A glutamate on a β-strand, held between arginines of the antibody's HC CDR3, is the most distinctive residue of this site on antibiotic biosynthesis monooxygenase from Nitrospinota. Beside it lie a glycine-rich loop and a helix. All structures and binding changes described here come from computation, not experiment.

Target: MVTIGMNYKVIPRKEETFEKACNGVIEAMAGIGGHTESFLYKDVNDGQSYLIASEWSSEDAFNTFCQSDNFKKVTN

Starting antibody Fv: VH: EVKLLESGGGLVKPGGSLKLSCTASGIPISNFEMSWVRQIPEKRLEWVASILLLDTTYYPDSVAGRFTISRDNVRNILYLQMSSLRSEDTALYYCARGFALRYWGQGTLVTVSS VL: DIVMTQAAFSNPVTLGTSASISCRSTKSLLNSFGTNMLYWYLQKPGQSPQLLIYQAKYLFSGVPNRFSSSGSGTDFTLRISRVEAEDVGVYYCAQLLTYPYTFGGGTKLEIK

Predicted starting complex, target first:
């Protein structure tokens, strides 16, 4: 089991829109094979900086998802 | 370490109301699906409520209209407001965090009896 | 509603041998991604349930690799190689494919 971290810097005043979009994607990801759980973290010292932590059964499972049509469906 | 602790259970008469609380430590509940699952003593488990990341709520028909799941993200507390209680609602009530019901509390006992 | 069915008791096993626990659903648990939304939990005596296996396939973190799951669609099996005394408890399957989420009745693991 591995945890993948992805950092984002959000344009000012787009924070709420970004949070809602990310949480929608995280909800949709619950059924993707090998995906365990994902979390959206906001930096306590910088309100425009975010981390998405994503737990997967293996690094290969995550990489396969990122190259799949399912990645396109979930992220669009 | 994630810890979930339920409270607010007790003895209540049919038709009564009770509000359960689940305090969480170690991680914010605001960014997770949260659920209530009940267990009739030494018997089956029954899912009774979920609240999703975008605050959409779901219930089975057995409790819909009588139970309300909610949360206070500032205090990091999950709630279950129960009303119009029936004897078949007697159970040990667990809160659980995450879609896969990954973390469970120890449960709080609700007894609905005359 | 999807009904999940388990036998109430496993066949008794000797410590150090293997055990199998079956679970059946009234509908396929495959989602549109091709993933089985079947989950296994263990409830040890006096404890709350703990997740063992997710998506009918993956071992949850910290769970010994002597636990495994097989099956797809409507028929699933949890297997425990080299059963240990700490494995005693009730094993539940659950479907998390569609609301209402539903659990099997639980299978109690018996040791000879």
């Amino acid at each position: 089991m591995v945890t993948i971290g992805m950092n984002y810097k959000v344009i000012p005043r787009k924070e709420e829109t970004f949070e809602k979009a990310c949480n929608g994607v995280i909800e949709a990801m619950a059924g993707i094979g090998g995906h365990t759980e994902s979390f959206l973290y906001k930096d306590v010292n910088d309100g425009q900086s975010y981390l998405i932590a994503s737990e997967w059964s293996s690094e290969d499972a995550f990489n396969t998802f990122c190259q799949s049509d399912n990645f396109k469906k979930v992220t669009n | 370490e994630v810890k979930l602790l339920e409270s607010g259970g007790g003895l209540v008469k049919p038709g009564g109301s009770l509000k359960l609380s689940c305090t969480a430590s170690g991680i914010p509940i605001s960014n997770f699906e949260m659920s209530w699952v009940r267990q009739i003593p030494e018997k089956r488990l029954e899912w009774v409520a979920s609240i999703l990341l975008l605050d959409t709520t779901y219930y089975p028909d057995s409790v819909a209209g009588r139970f309300t799941i909610s949360r206070d993200n500032v205090r990091n507390i999950l709630y279950l407001q129960m009303s119009s209680l029936r004897s078949e609602d007697t159970a040990l009530y667990y809160c659980a965090r995450g879609f896969a019901l990954r973390y469970w509390g120890q449960g709080t006992l609700v007894t609905v009896s005359s | 509603d999807i009904v999940m069915t388990q036998a109430a008791f496993s066949n008794p096993v000797t410590l150090g041998t293997s055990a199998s626990i079956s679970c059946r659903s009234t509908k396929s648990l495959l989602n549109s991604f091709g993933t089985n939304m079947l989950y296994w939990y263990l409830q040890k005596p006096g404890q709350s349930p703990q997740l063992l296996i997710y998506q009918a396939k993956y071992l949850f973190s910290g769970v010994p690799n002597r636990f495994s799951s097989s099956g797809s669609g409507t028929d699933f099996t949890l297997r425990i190689s080299r059963v240990e005394a700490e494995d005693v408890g009730v094993y539940y399957c659950a479907q998390l494919l569609t609301y209402p989420y539903t659990f099997g009745g639980g299978t109690k693991l018996e040791i000879k």

Residues marked HC or LC belong to the antibody's heavy or light chain, numbered sequentially along each. Unmarked residues, such as that glutamate, Glu37, are the target's. Each design is compared with the parent sequence, the best so far.

## Design 1

HC Ala100His changes a CDR3 residue with no steady contact, and LC Thr35Val replaces a CDR1 threonine that hydrogen bonds to the Gly31 and Gly33 backbone. The design is predicted to bind more tightly, and both swaps enter the parent sequence. HC His100 rests on Thr36 and bonds to the His35 and Thr36 backbone, while LC Val35 keeps only nonpolar contact with Gly33. The new bonds may outweigh those lost.

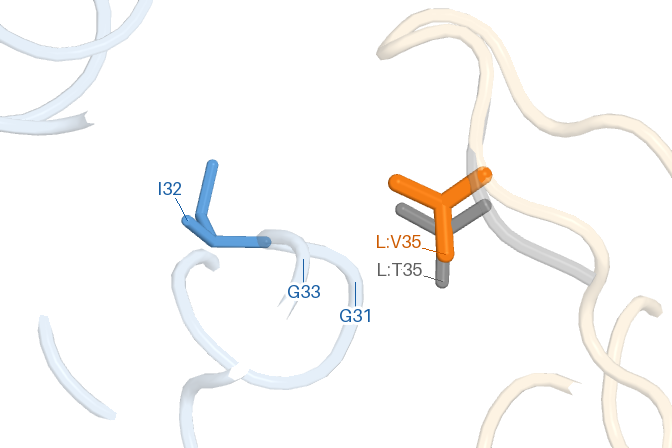
LC Thr35Val near Gly31, Ile32 and Gly33, with the old side chain gray, the new one orange and target residues blue. The close-ups each come from a single predicted structure, whose polar contacts are dashed; the description keeps to bonds found in a majority of the models.

## Design 2

LC Gln55Glu alters a CDR2 amide bonded to the backbone of Ala30, Ile32 and Gly34, and LC Phe60Tyr a ring that grazes Met1. The result is a large predicted loss, with no reliable placement of the antibody. Glutamate cannot donate hydrogen bonds to backbone carbonyls, a plausible cause.

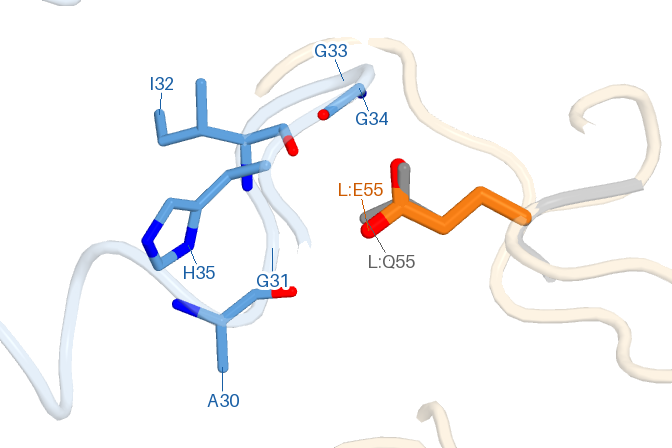
LC Gln55Glu, laid onto the parent's pose, beside Ala30 to His35.

## Design 3

HC Arg97Glu reverses a charge paired with Glu37. LC Phe33Tyr adds a hydroxyl to a CDR1 ring lying against Gly31, Ile32 and Asn70. Predicted binding is far worse, and no dependable complex emerges. Repulsion between HC Glu97 and Glu37 is a likely contributor.

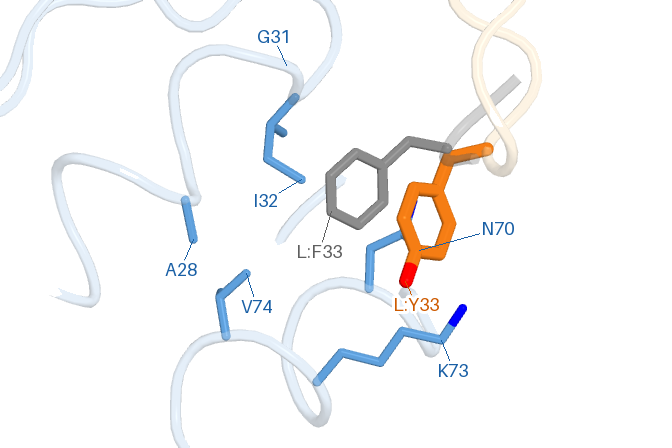
LC Phe33Tyr, laid onto the parent's pose, near Gly31, Ile32 and Asn70.

## Design 4

LC Tyr58Asn replaces a CDR2 ring that covers Gly33, Gly34 and Ser57 and bonds to the Gly34 backbone. LC Ser61Ala trims a residue touching Met1. Together they are predicted to impair binding severely, leaving the pose uncertain. Glycines expose flat backbone, which a ring probably covers better than a short amide.

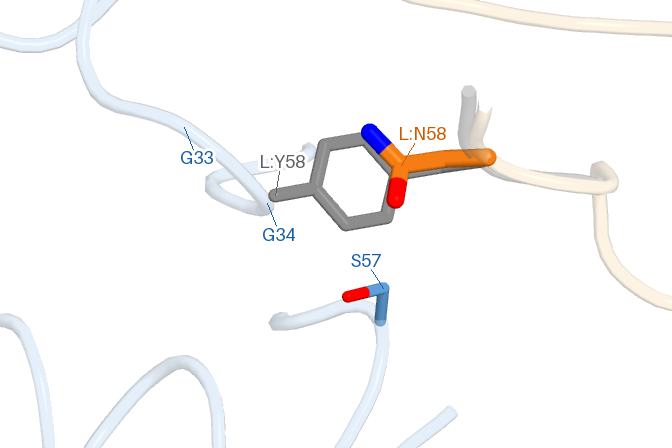
LC Tyr58Asn, laid onto the parent's pose, near Gly33, Gly34 and Ser57.

## Design 5

LC Tyr54Gly removes a framework side chain that contacts Gly34 and hydrogen bonds to Thr36, while LC Tyr58Gly removes the ring over Gly33, Gly34 and Ser57. This design is predicted to bind much more weakly and has no credible pose. Losing both rings presumably uncovers much of the loop.

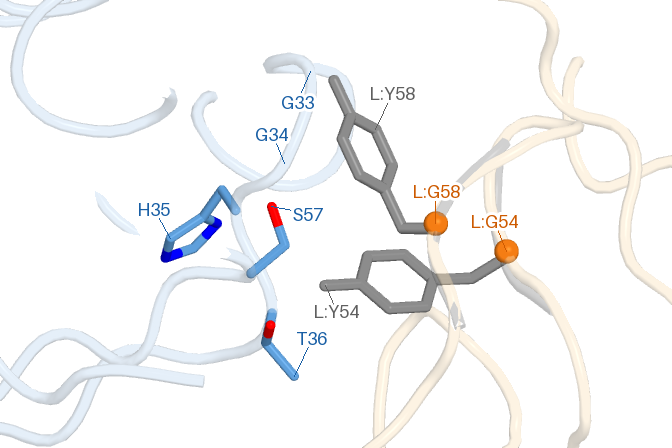
LC Tyr54Gly and Tyr58Gly, laid onto the parent's pose, near Gly33 to Thr36 and Ser57.

## Design 6

HC Leu52Val shortens a CDR2 side chain against Glu27, and LC Val35Trp enlarges the one against Gly33. A large predicted loss follows, without a trustworthy structure. Tryptophan may be too bulky so close to the loop, though the shorter valine could also matter.

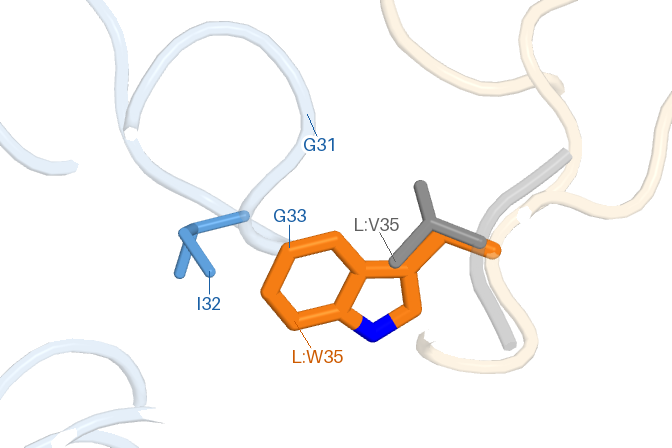
LC Val35Trp, laid onto the parent's pose, near Gly31, Ile32 and Gly33.

## Design 7

HC Leu52Lys changes the leucine against Glu27, and LC Ser32Glu a CDR1 serine with no steady contact. The pair is predicted to improve binding and joins the parent sequence. HC Lys52 still lies against Glu27, and LC Glu32 brushes Lys73. Complementary charge may help, although neither forms a salt bridge. Elsewhere, HC Phe99 gains contact with His35 and Glu37, while HC Arg97 loses its bridge.

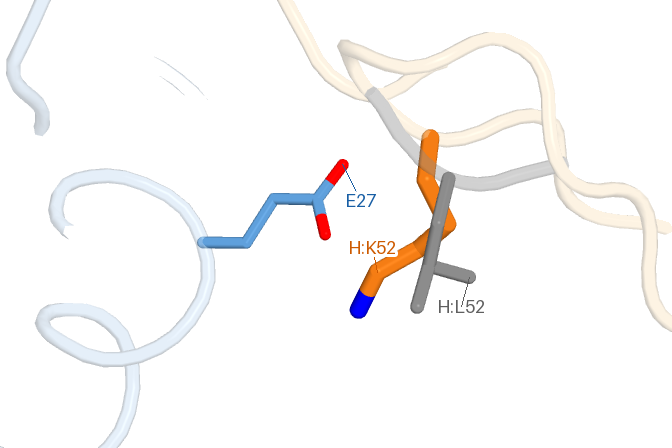
HC Leu52Lys beside Glu27.

## Design 8

HC Leu53His replaces a CDR2 leucine against the helix at Asn23, Ile26 and Glu27. LC Phe33Gln replaces the ring, which now also reaches Lys73 and Val74. The design is predicted to bind worse. HC His53 retains only Glu27, and LC Gln33 skims Gly31, Ile32 and Asn70. Both polar replacements seem to cover their patches less well.

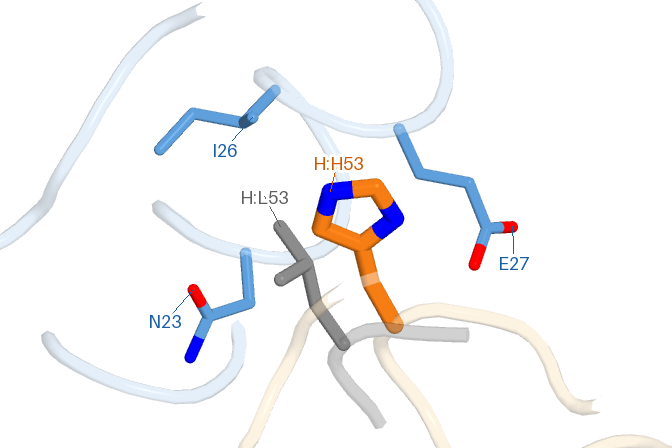
HC Leu53His near Asn23, Ile26 and Glu27.

## Design 9

HC Leu54Arg changes a CDR2 residue touching Asn23 and Glu27, alongside LC Phe33Tyr at the ring spanning Gly31, Ile32, Asn70, Lys73 and Val74. Predicted binding is about the same, so the parent sequence stays. HC Arg54 adds Gly24 and a salt bridge to Glu27, and LC Tyr33 keeps the ring's contacts and adds a backbone hydrogen bond with Asn70. The cost of shedding water may offset these polar gains.

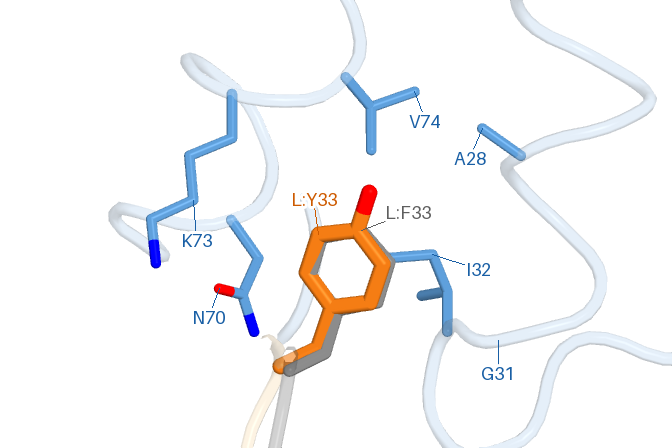
LC Phe33Tyr near Gly31, Ile32, Asn70, Lys73 and Val74.

## Design 10

HC Phe32Lys replaces a CDR1 ring on Glu37 and Phe39, and LC Gln55Asn shortens the amide bonded to Ala30, Ile32 and Gly34. The antibody is predicted to bind far more weakly and cannot be placed with confidence. Asparagine may fall short of the loop, and lysine may cover Phe39 poorly.

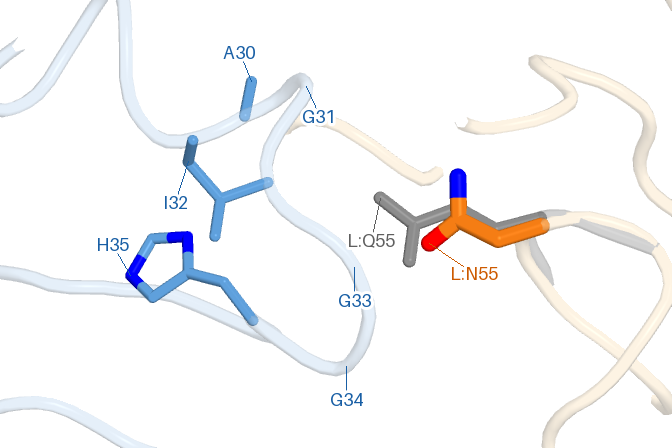
LC Gln55Asn, laid onto the parent's pose, beside Ala30 to His35.

## Design 11

HC Arg102Thr removes salt bridges to Glu37 and Glu55, and LC Asn31Met a CDR1 hydrogen bond to the Gly31 backbone. The predicted loss is large, with the binding mode unresolved. Threonine lacks the charge and methionine the hydrogen-bond donor, so either could be responsible.

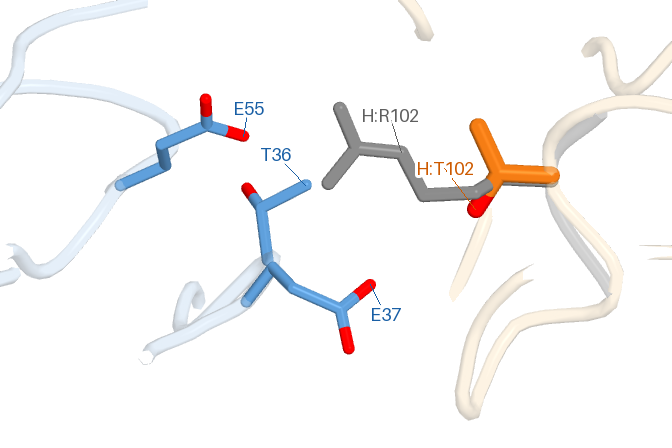
HC Arg102Thr, laid onto the parent's pose, near Thr36, Glu37 and Glu55.

## Design 12

HC Ile29Val trims a CDR1 residue with no steady contact, and LC Phe60Leu replaces a CDR2 ring resting on Met1. This gives a predicted gain, and both swaps pass into the parent sequence. HC Val29 stays off the target, and LC Leu60 keeps Met1. HC Ile27 now meets Phe39 and Tyr41, and HC Arg97 regains its bridge to Glu37 as HC Phe99 leaves that residue. The benefit may therefore be indirect.

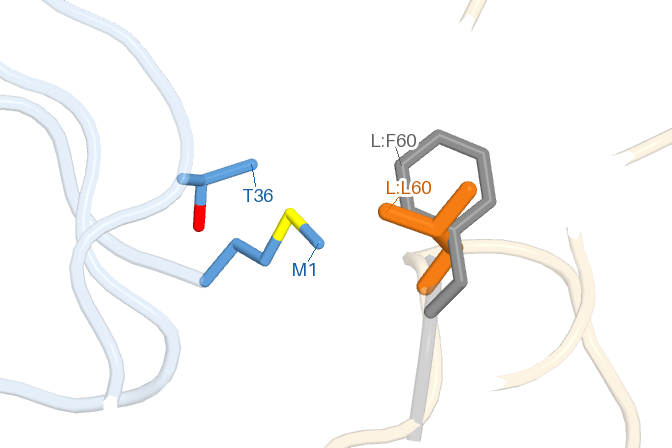
LC Phe60Leu near Met1 and Thr36.

## Design 13

HC Phe99Ser removes a CDR3 ring touching Ala30, His35 and Thr36, together with LC Phe33Tyr over Gly31, Ile32 and Asn70. Predicted binding is essentially unchanged, and neither swap is kept. HC Ser99 only grazes Ala30, while LC Tyr33 extends to Lys73 and Val74. Either the HC ring contributes little or the tyrosine compensates.

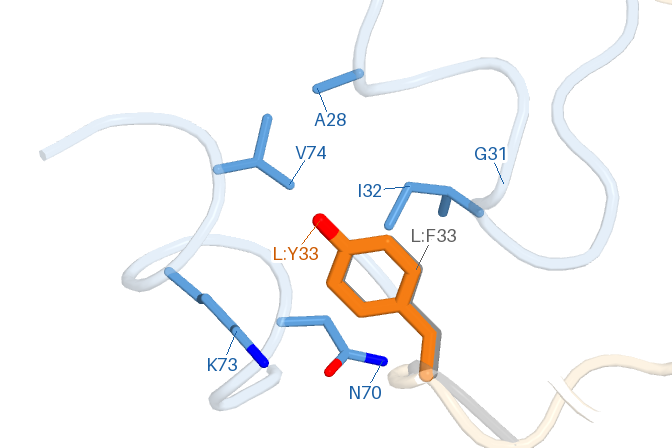
LC Phe33Tyr near Ile32, Asn70, Lys73 and Val74.

## Design 14

HC Tyr58Asp changes a CDR2 residue with no steady contact, again with LC Phe33Tyr over Gly31, Ile32 and Asn70. The design is predicted to bind far worse. LC Tyr33 reaches Lys73 and Val74 as before and HC Asp58 makes no steady contact, but HC Ile27 and HC Asn31 lose their hold on Phe39 to Tyr41. Since LC Tyr33 is tolerated in designs 9 and 13, the aspartate is the likelier cause, by a route the contacts do not reveal.

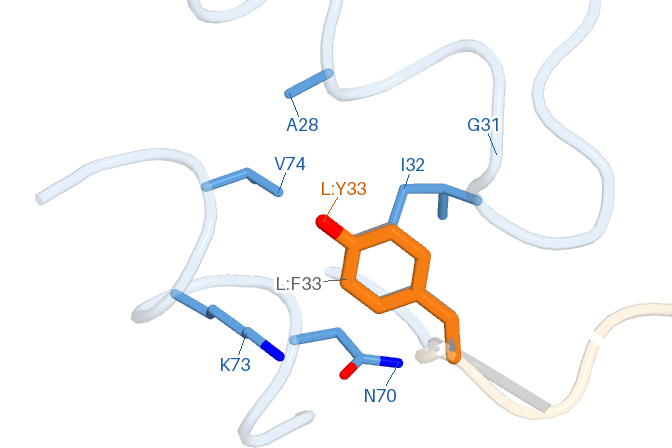
LC Phe33Tyr near Gly31, Ile32, Asn70 and Val74.

## Design 15

HC Tyr103Phe alters a CDR3 residue that skims Glu37, and LC Tyr54Asp replaces the ring that covers and bonds to Gly34 and Thr36. These swaps are predicted to impair binding sharply. HC Phe103 keeps its faint contact, but LC Asp54 merely brushes His35 and Thr36, and LC Gln55 loses its bond to Ala30. As in design 5, a missing ring here probably matters.

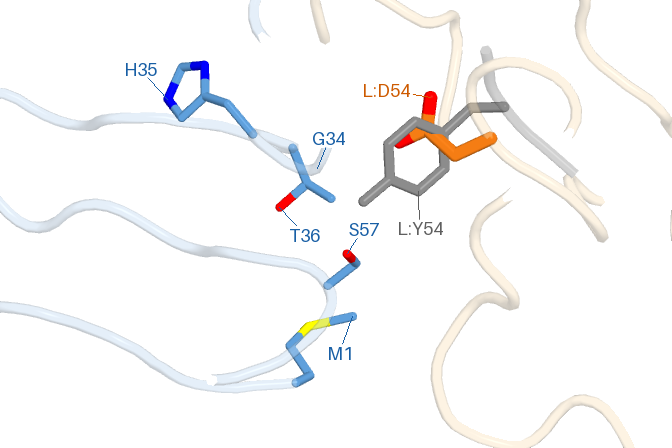
LC Tyr54Asp near Gly34, His35 and Thr36.

## Design 16

LC Phe33Val shrinks the ring on Gly31, Ile32 and Asn70, and LC Tyr58Asn the ring on Gly33, Gly34 and Ser57. Binding is predicted to be weaker. LC Val33 only grazes Gly31, and LC Asn58 hardly reaches Gly34 and Ser57. LC Tyr54 also loses Gly34, again suggesting that this loop needs broad cover.

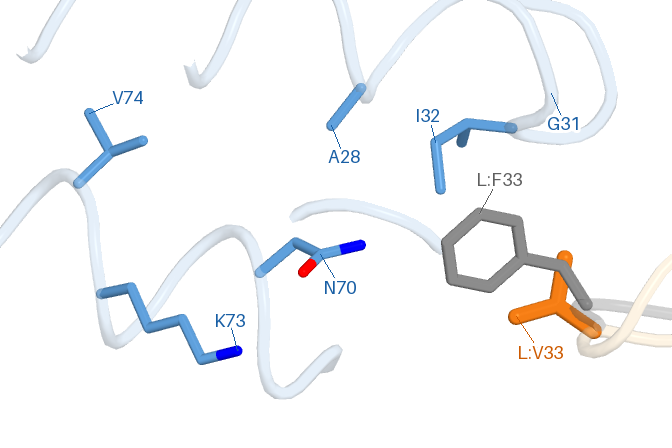
LC Phe33Val near Gly31, Ile32 and Asn70.

## Design 17

HC Asn31Ile replaces a CDR1 amide bonded to the Leu40 backbone, and LC Ser61Ile enlarges the serine at Met1. The outcome is a predicted loss. LC Ile61 still touches Met1, while HC Ile31 lies on Phe39 and Tyr41, which HC Ile27 no longer contacts. The design apparently gives up a hydrogen bond for a patch that was already covered.

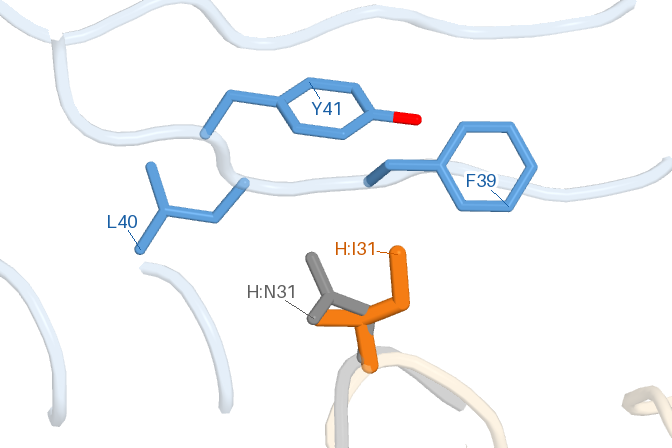
HC Asn31Ile near Phe39, Leu40 and Tyr41.

## What the target wants

Design 12 is the best overall, carrying HC Ile29Val, Leu52Lys and Ala100His with LC Ser32Glu, Thr35Val and Phe60Leu. It is predicted to bind far more tightly than the start, with moderate confidence in the modelled interface.

Final sequence: VH: EVKLLESGGGLVKPGGSLKLSCTASGIPVSNFEMSWVRQIPEKRLEWVASIKLLDTTYYPDSVAGRFTISRDNVRNILYLQMSSLRSEDTALYYCARGFHLRYWGQGTLVTVSS VL: DIVMTQAAFSNPVTLGTSASISCRSTKSLLNEFGVNMLYWYLQKPGQSPQLLIYQAKYLLSGVPNRFSSSGSGTDFTLRISRVEAEDVGVYYCAQLLTYPYTFGGGTKLEIK

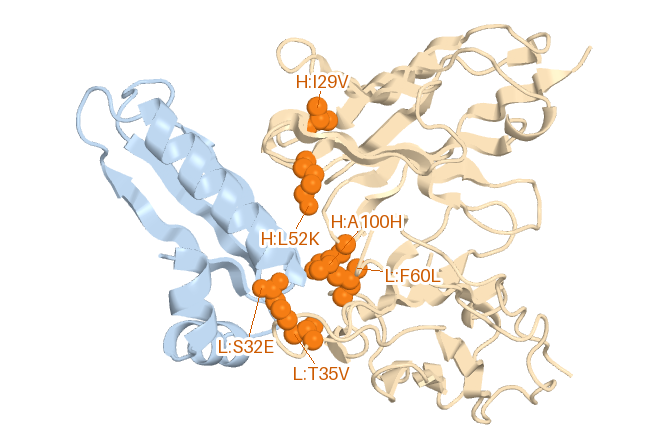
The final complex, with the target pale blue, the antibody pale orange and side chains that differ from the start as orange spheres.

Because swaps come in pairs, individual roles remain inferences. The predictions favor covering the glycine-rich stretch with aromatic rings: tyrosine at LC 54 and LC 58, and phenylalanine or tyrosine at LC 33. They also favor hydrogen bonds to exposed target backbone from LC Asn31, LC Gln55, HC Asn31 and HC His100, with the compact LC Val35 beside Gly33.

Glu37 and Glu55 appear to want positive partners, supplied by HC Arg97 and HC Arg102. Nonpolar HC Ile27 and HC Phe32 suit Phe39, and HC Leu53 suits the helix at Ile26. Near Glu27, lysine fits at HC 52, while arginine at HC 54 shows no clear predicted benefit.

The predictions argue against shrinking the LC rings at 33, 54 and 58, changing the length or charge of LC Gln55, adding bulk at LC 35, or placing acidic residues at HC 58, HC 97 or LC 54.